Student: The target is a ferrous iron transporter FeoA-like domain-containing protein from an unclassified Candidatus Epulonipiscium.

Target sequence: MQLLEANERVNYRVKSVVGTEEIKSFLSTLGCYENKEIVVLKKTKSNYIVGINGVRYGIDVDIATAIEVI

Starting minibinder: PSPAERVKAAVERVESESPEDAEEADELLNELMVAVGAFLDEIAGQPPSEEADELFDRAFDAAFKVVKRLVKKGAMDAESPDAIRVPTEEEANQ

Predicted structure:
């Protein structure tokens, strides 16, 4: 499912990152790639706060749409 | 002041001071994001709030706007321009 559908404060695993190689490379620098844990801490209209490897990031919703989880 | 009041004050400073270089921006954005993190921790487990959501979006909008402006004019070199780290208070005190 897409990260946009994920429940807040529930740990998921990244299934895939869909998009350009630029988006995949960017998210990989944050530790967001296949089989890594991710949690959505807060969803808002324009931004998501996500936890990756114990680090919290604010990312815009367009970037969040590139992340698929299981 | 409450974490929400801290975020609001920090956003207002970012919006009004309009930092011109990376050092100024980094100071203001760090203060803002520490306040955002504290607010996030305070509301953990609470039901959704439109007021809280709008404050988070205002904070990120102000922060991303500063980063984009300074990167565009060459005043800042952002490693991850599409993500902003939201530290814990513990991380911020190091």
């Amino acid at each position: 499912m897409q990260l946009l559908e994920a429940n807040e404060r529930v740990n998921y695993r990244v299934k895939s990152v869909v998009g350009t190689e630029e988006i995949k490379s960017f998210l990989s620098t944050l530790g967001c790639y296949e089989n890594k844990e991710i949690v959505v801490l807060k969803k808002t209209k324009s931004n998501y706060i996500v936890g990756i490897n114990g680090v919290r990031y604010g990312i815009d919703v367009d970037i969040a749409t590139a992340i698929e989880v299981i | 002041p409450s974490p929400a009041e801290r975020v609001k004050a920090a956003v207002e400073r970012v919006e009004s001071e309009s930092p011109e270089d990376a050092e100024e921006a980094d100071e203001l954005l760090n203060e803002l994001m520490v306040a955002v993190g504290a607010f996030l921790d305070e509301i953990a487990g609470q039901p959704p709030s439109e007021e809280a959501d709008e404050l988070f979006d205002r904070a990120f909008d102000a922060a991303f706007k500063v980063v984009k402006r300074l990167v565009k004019k060459g005043a800042m070199d952002a490693e991850s321009p599409d993500a902003i780290r939201v530290p814990t208070e513990e991380e911020a005190n190091q």

Tutor: All structures and binding changes here are a computational model's predictions, not measurements.

Student: What comes of mutating the binder's valine 11 to threonine and aspartate 61 to asparagine?

Tutor: The pair is predicted to be tolerated, with no real change, so the starting design stays the parent. Position 11 has no steady target contact either way. Asn61 adds a hydrogen bond to target Asn47, and binder Phe64 settles against target Gly58 and Ile59, but other contacts slip away.

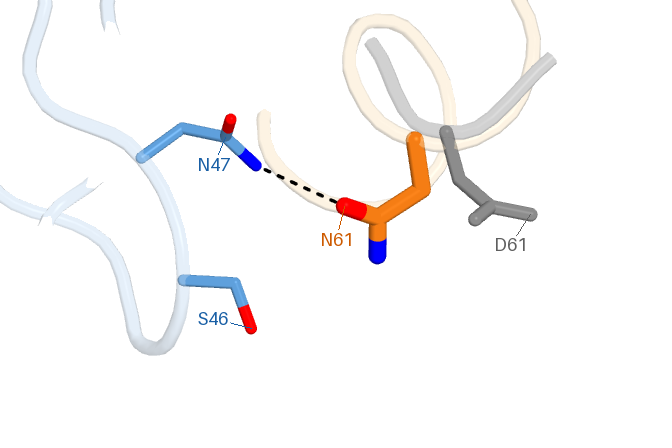
Aspartate 61 to asparagine near target Ser46 and Asn47, with the old side chain gray, the new orange and the target blue. In every panel, a dashed line is a polar contact in that particular model; the text follows the consensus of the predictions, so the two can differ.

Student: And phenylalanine 60 to leucine with aspartate 61 to asparagine?

Tutor: The modelled interface improves, and this variant becomes the parent. Leu60 keeps the ring's packing against target Asn47 and Ile49 but gives up Gly58, while Asn61 again bonds to Asn47. Comparison with the previous variant suggests that the smaller leucine fits better, provided Thr11 was not masking a gain.

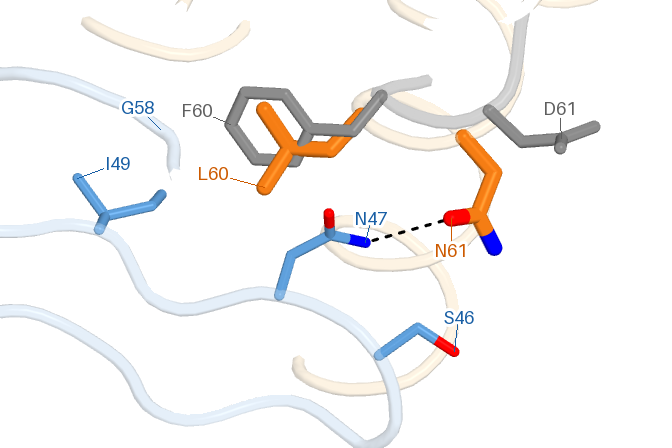
Phenylalanine 60 to leucine and aspartate 61 to asparagine, with target Asn47, Ile49 and Gly58.

Student: What about glycine 37 to glutamate and aspartate 57 to proline?

Tutor: The calculation disfavors them. Glu37 forms a salt bridge with target Arg56, but binder Asp41 loses its own. Pro57 forfeits the aspartate's hydrogen bonds to target Thr44, Asn47 and the Ser46 backbone, and may also strain its helix.

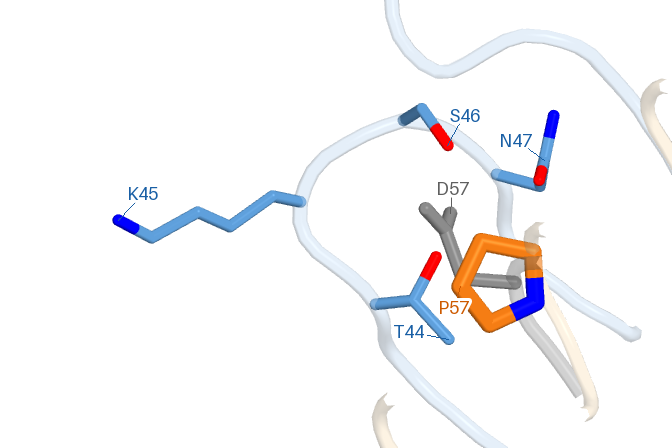
Aspartate 57 to proline beside target Thr44, Ser46 and Asn47.

Student: How do proline 81 to lysine, aspartate 82 to tyrosine and arginine 85 to proline fare?

Tutor: This variant is superior by the score, and all three mutations carry forward. Asp82 lay against target Phe26 and Ile63; Tyr82 also reaches Ile23 and Glu22, hydrogen bonding to the latter. A ring with a polar tip plausibly suits this hydrophobic patch and its acidic edge. Lys81 makes no steady contact, but position 85 shifts from target Val55 to Tyr57, so the credit may be shared.

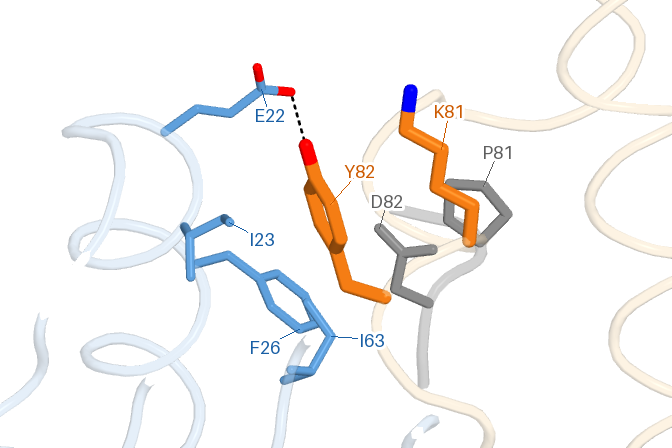
Aspartate 82 to tyrosine and proline 81 to lysine, with target Glu22, Ile23, Phe26 and Ile63.

Student: And aspartate 53 to proline with asparagine 61 to tyrosine?

Tutor: The modelled interaction gets weaker. Position 53 loses its salt bridge to target Lys42, and position 61 its hydrogen bond to target Asn47. Both replacements merely graze the surface, apparently offering little in return.

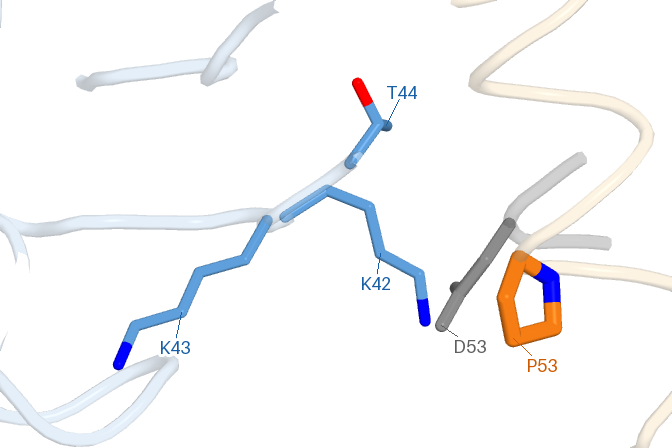
Aspartate 53 to proline near target Lys42, Lys43 and Thr44.

Student: What happens with leucine 60 to phenylalanine and tyrosine 82 to aspartate?

Tutor: That double reversion is inferior by the score. Phe60 regains target Gly58, but Asp82 touches only Phe26 in the patch that tyrosine covered. This fits both earlier gains without separating them.

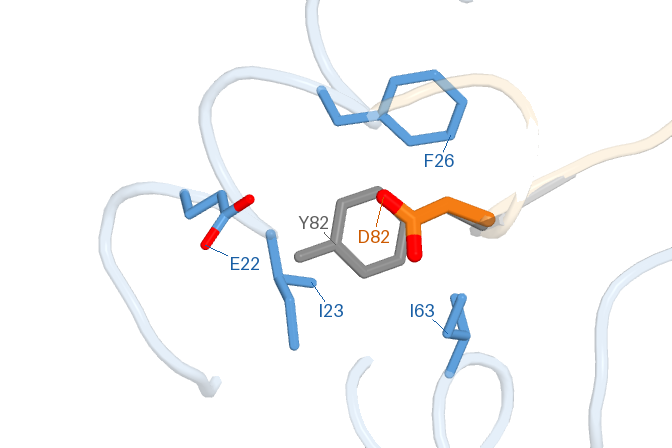
Tyrosine 82 to aspartate, with target Glu22, Ile23, Phe26 and Ile63.

Student: What about phenylalanine 56 to arginine and phenylalanine 64 to tyrosine?

Tutor: The modelled interface deteriorates sharply. Phe56 rested on target Lys42 and Ile49; arginine leaves Ile49 and puts a positive charge beside the lysine. Repulsion and lost packing probably outweigh Tyr64's new hydrogen bonds to the target backbone at Gly58 and Asp60, though neither mutation is tested alone.

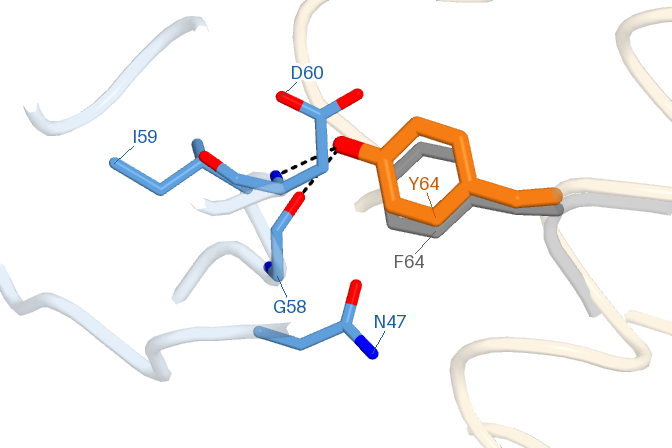
Phenylalanine 64 to tyrosine beside target Gly58, Ile59 and Asp60.

Student: And aspartate 57 to tyrosine with valine 86 to glutamate?

Tutor: Together they are predicted to be severely damaging. Tyr57 trades the hydrogen bonds around target Thr44, Ser46 and Asn47 for packing against Lys45. Glu86 gains a salt bridge to target Arg56 but loses valine's backbone bonds to it and the contact with Tyr57. One charge pair seems a poor substitute for all that.

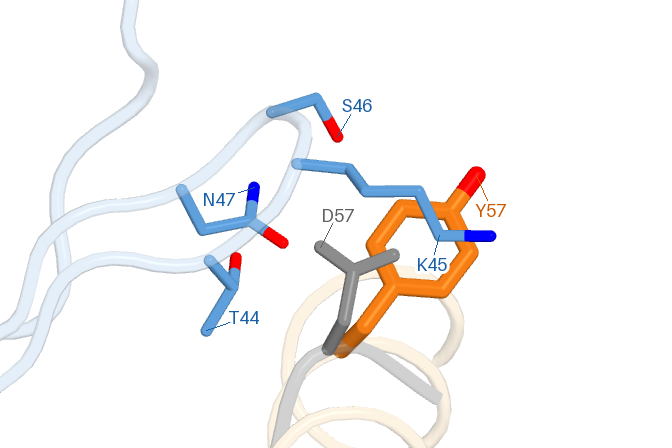
Aspartate 57 to tyrosine near target Thr44, Lys45, Ser46 and Asn47.

Student: How about aspartate 41 to glycine and threonine 88 to arginine?

Tutor: The variant is disfavored by the calculation. Glycine removes the salt bridge to target Arg56. Arg88 bonds to the backbone of target Gly54, but brings a like charge close to Arg56, which threonine only brushed. Both charge changes could hurt.

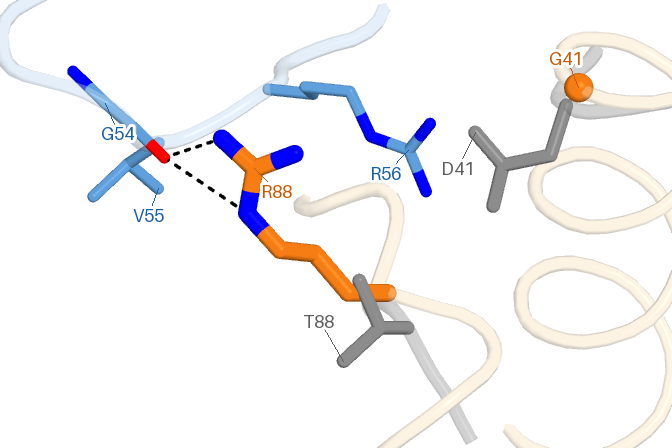
Threonine 88 to arginine and aspartate 41 to glycine, with target Gly54 and Arg56.

Student: What of asparagine 61 to aspartate and proline 85 to arginine?

Tutor: The modelled interaction is essentially unchanged, and the parent stays. Asp61 keeps the hydrogen bond to target Asn47, while Arg85 retains target Tyr57 and adds Val55. Preserving those contacts may explain the tolerance.

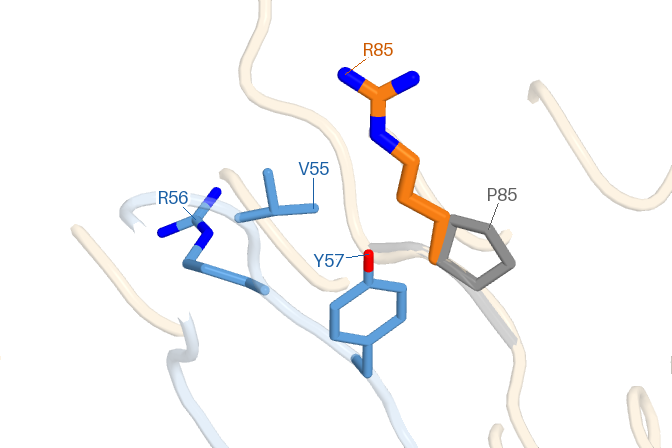
Proline 85 to arginine beside target Val55, Arg56 and Tyr57.

Student: And aspartate 41 to tyrosine with aspartate 53 to tryptophan?

Tutor: By the score, this variant is far inferior. Two salt bridges disappear, from position 41 to target Arg56 and from position 53 to target Lys42. Neither ring finds firm packing, suggesting that these positions need charge more than bulk.

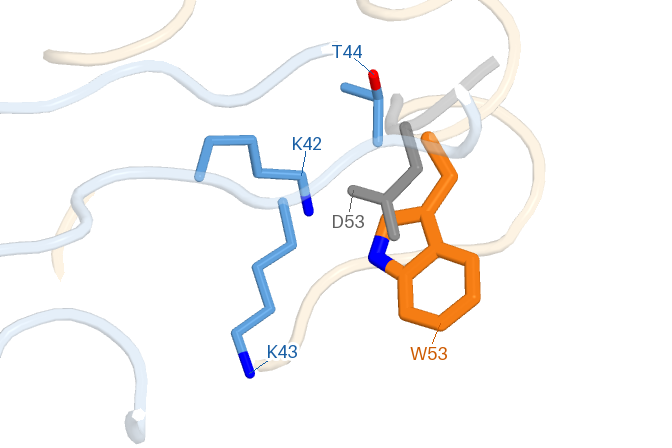
Aspartate 53 to tryptophan near target Lys42, Lys43 and Thr44.

Student: What about alanine 4 to lysine and glycine 37 to asparagine?

Tutor: The pair is predicted to be advantageous and joins the parent. Gly37 scarcely reached target Arg56, whereas Asn37 lies against it and forms a hydrogen bond, although binder Leu40 and Val86 each lose a contact with that arginine. Position 4 has no steady target contact before or after, so Asn37 is the likelier contributor, though it is not isolated.

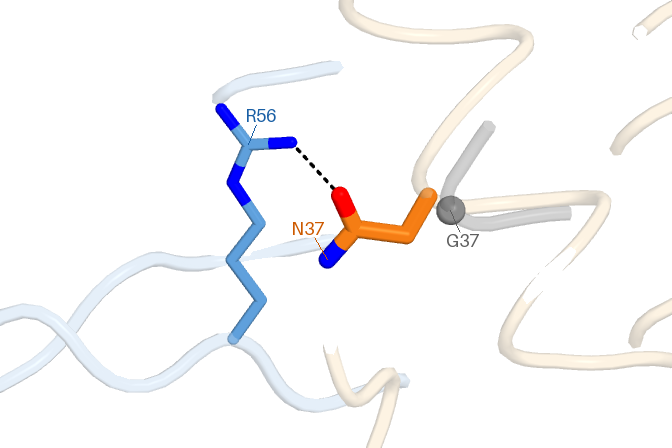
Glycine 37 to asparagine beside target Arg56.

Student: How do asparagine 37 to glutamine and valine 86 to tyrosine fare?

Tutor: The modelled interaction gets much weaker. The longer Gln37 still touches target Arg56 but loses the hydrogen bond. Tyr86 keeps valine's contacts and adds target Ile49, so the contacts do not readily explain so large a drop.

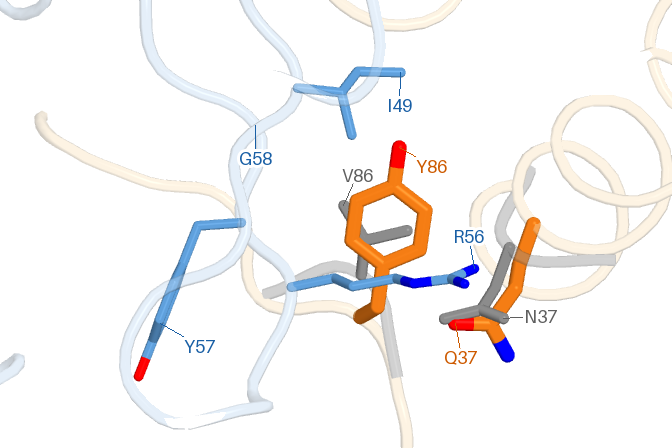
Valine 86 to tyrosine and asparagine 37 to glutamine, with target Ile49, Arg56 and Tyr57.

Student: And leucine 40 to phenylalanine with phenylalanine 56 to tryptophan?

Tutor: The calculation strongly disfavors them. Phe40 picks up target Lys42 and Arg56 but loses a backbone hydrogen bond to Arg9, and binder positions 40, 56 and 60 all lose target Ile49. The larger rings may prevent a close fit around that hydrophobic side chain.

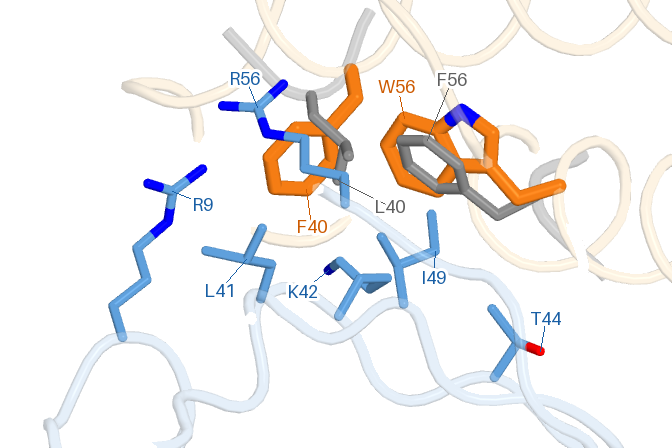
Leucine 40 to phenylalanine and phenylalanine 56 to tryptophan, with target Arg9, Leu41, Lys42, Ile49 and Arg56.

Student: What about asparagine 61 to aspartate and glutamate 91 to aspartate?

Tutor: The modelled interface deteriorates. Asp61 still bonds to target Asn47, and position 91 loses only a glancing contact with target Gly54. Since Asp61 was tolerated alongside Arg85, the cause is unclear.

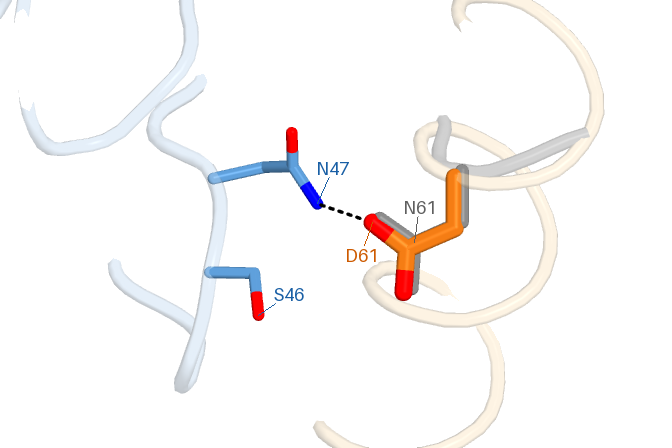
Asparagine 61 to aspartate near target Ser46 and Asn47.

Student: And asparagine 37 to glycine with asparagine 61 to glutamate?

Tutor: These mutations are predicted to be damaging. Glu61 maintains the bond to target Asn47, while Gly37 gives up the hydrogen bond and packing with target Arg56. That supports a role for Asn37, though the added charge at 61 could also matter.

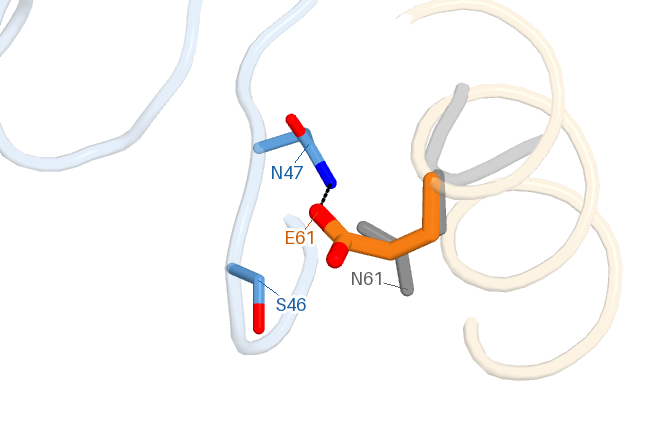
Asparagine 61 to glutamate near target Ser46 and Asn47.

Student: Which design comes out best overall?

Tutor: The current parent, which is far superior to the start by the score and has a confidently predicted interface. It carries Lys4, Asn37, Leu60, Asn61, Lys81, Tyr82 and Pro85.

Final sequence: PSPKERVKAAVERVESESPEDAEEADELLNELMVAVNAFLDEIAGQPPSEEADELFDRALNAAFKVVKRLVKKGAMDAESKYAIPVPTEEEANQ

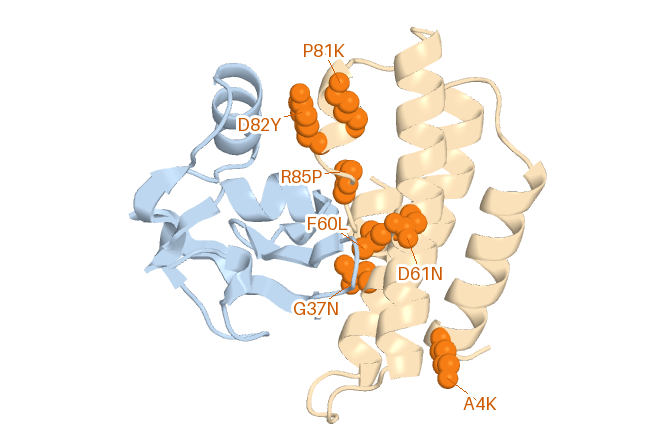
The final complex, with the target pale blue, the binder pale orange and side chains that differ from the start as orange spheres.

Student: So what does this target want from a binder?

Tutor: The predictions favor closely fitting hydrophobic side chains around target Ile49, supplied by binder Leu40, Phe56 and Leu60, and a tyrosine at 82 over the target's Phe26 patch. Binder Phe64 covers target Gly58 and Ile59, while binder Ile84 and Val86 pair backbone to backbone with target Gly58 and Arg56.

Around that packing, they favor matched polar groups: binder Asp41 and the short amide of Asn37 for target Arg56, binder Asp53 for target Lys42, and binder Asp57 for target Thr44, Ser46 and Asn47. Binder Asn61 gives Asn47 another partner.

They argue against proline or aromatic rings in place of those aspartates, larger rings at 40 and 56, positive charge beside target Lys42 or Arg56, and glutamate or tyrosine at 86. Because the mutations came in combinations, each of these single-position preferences remains an inference.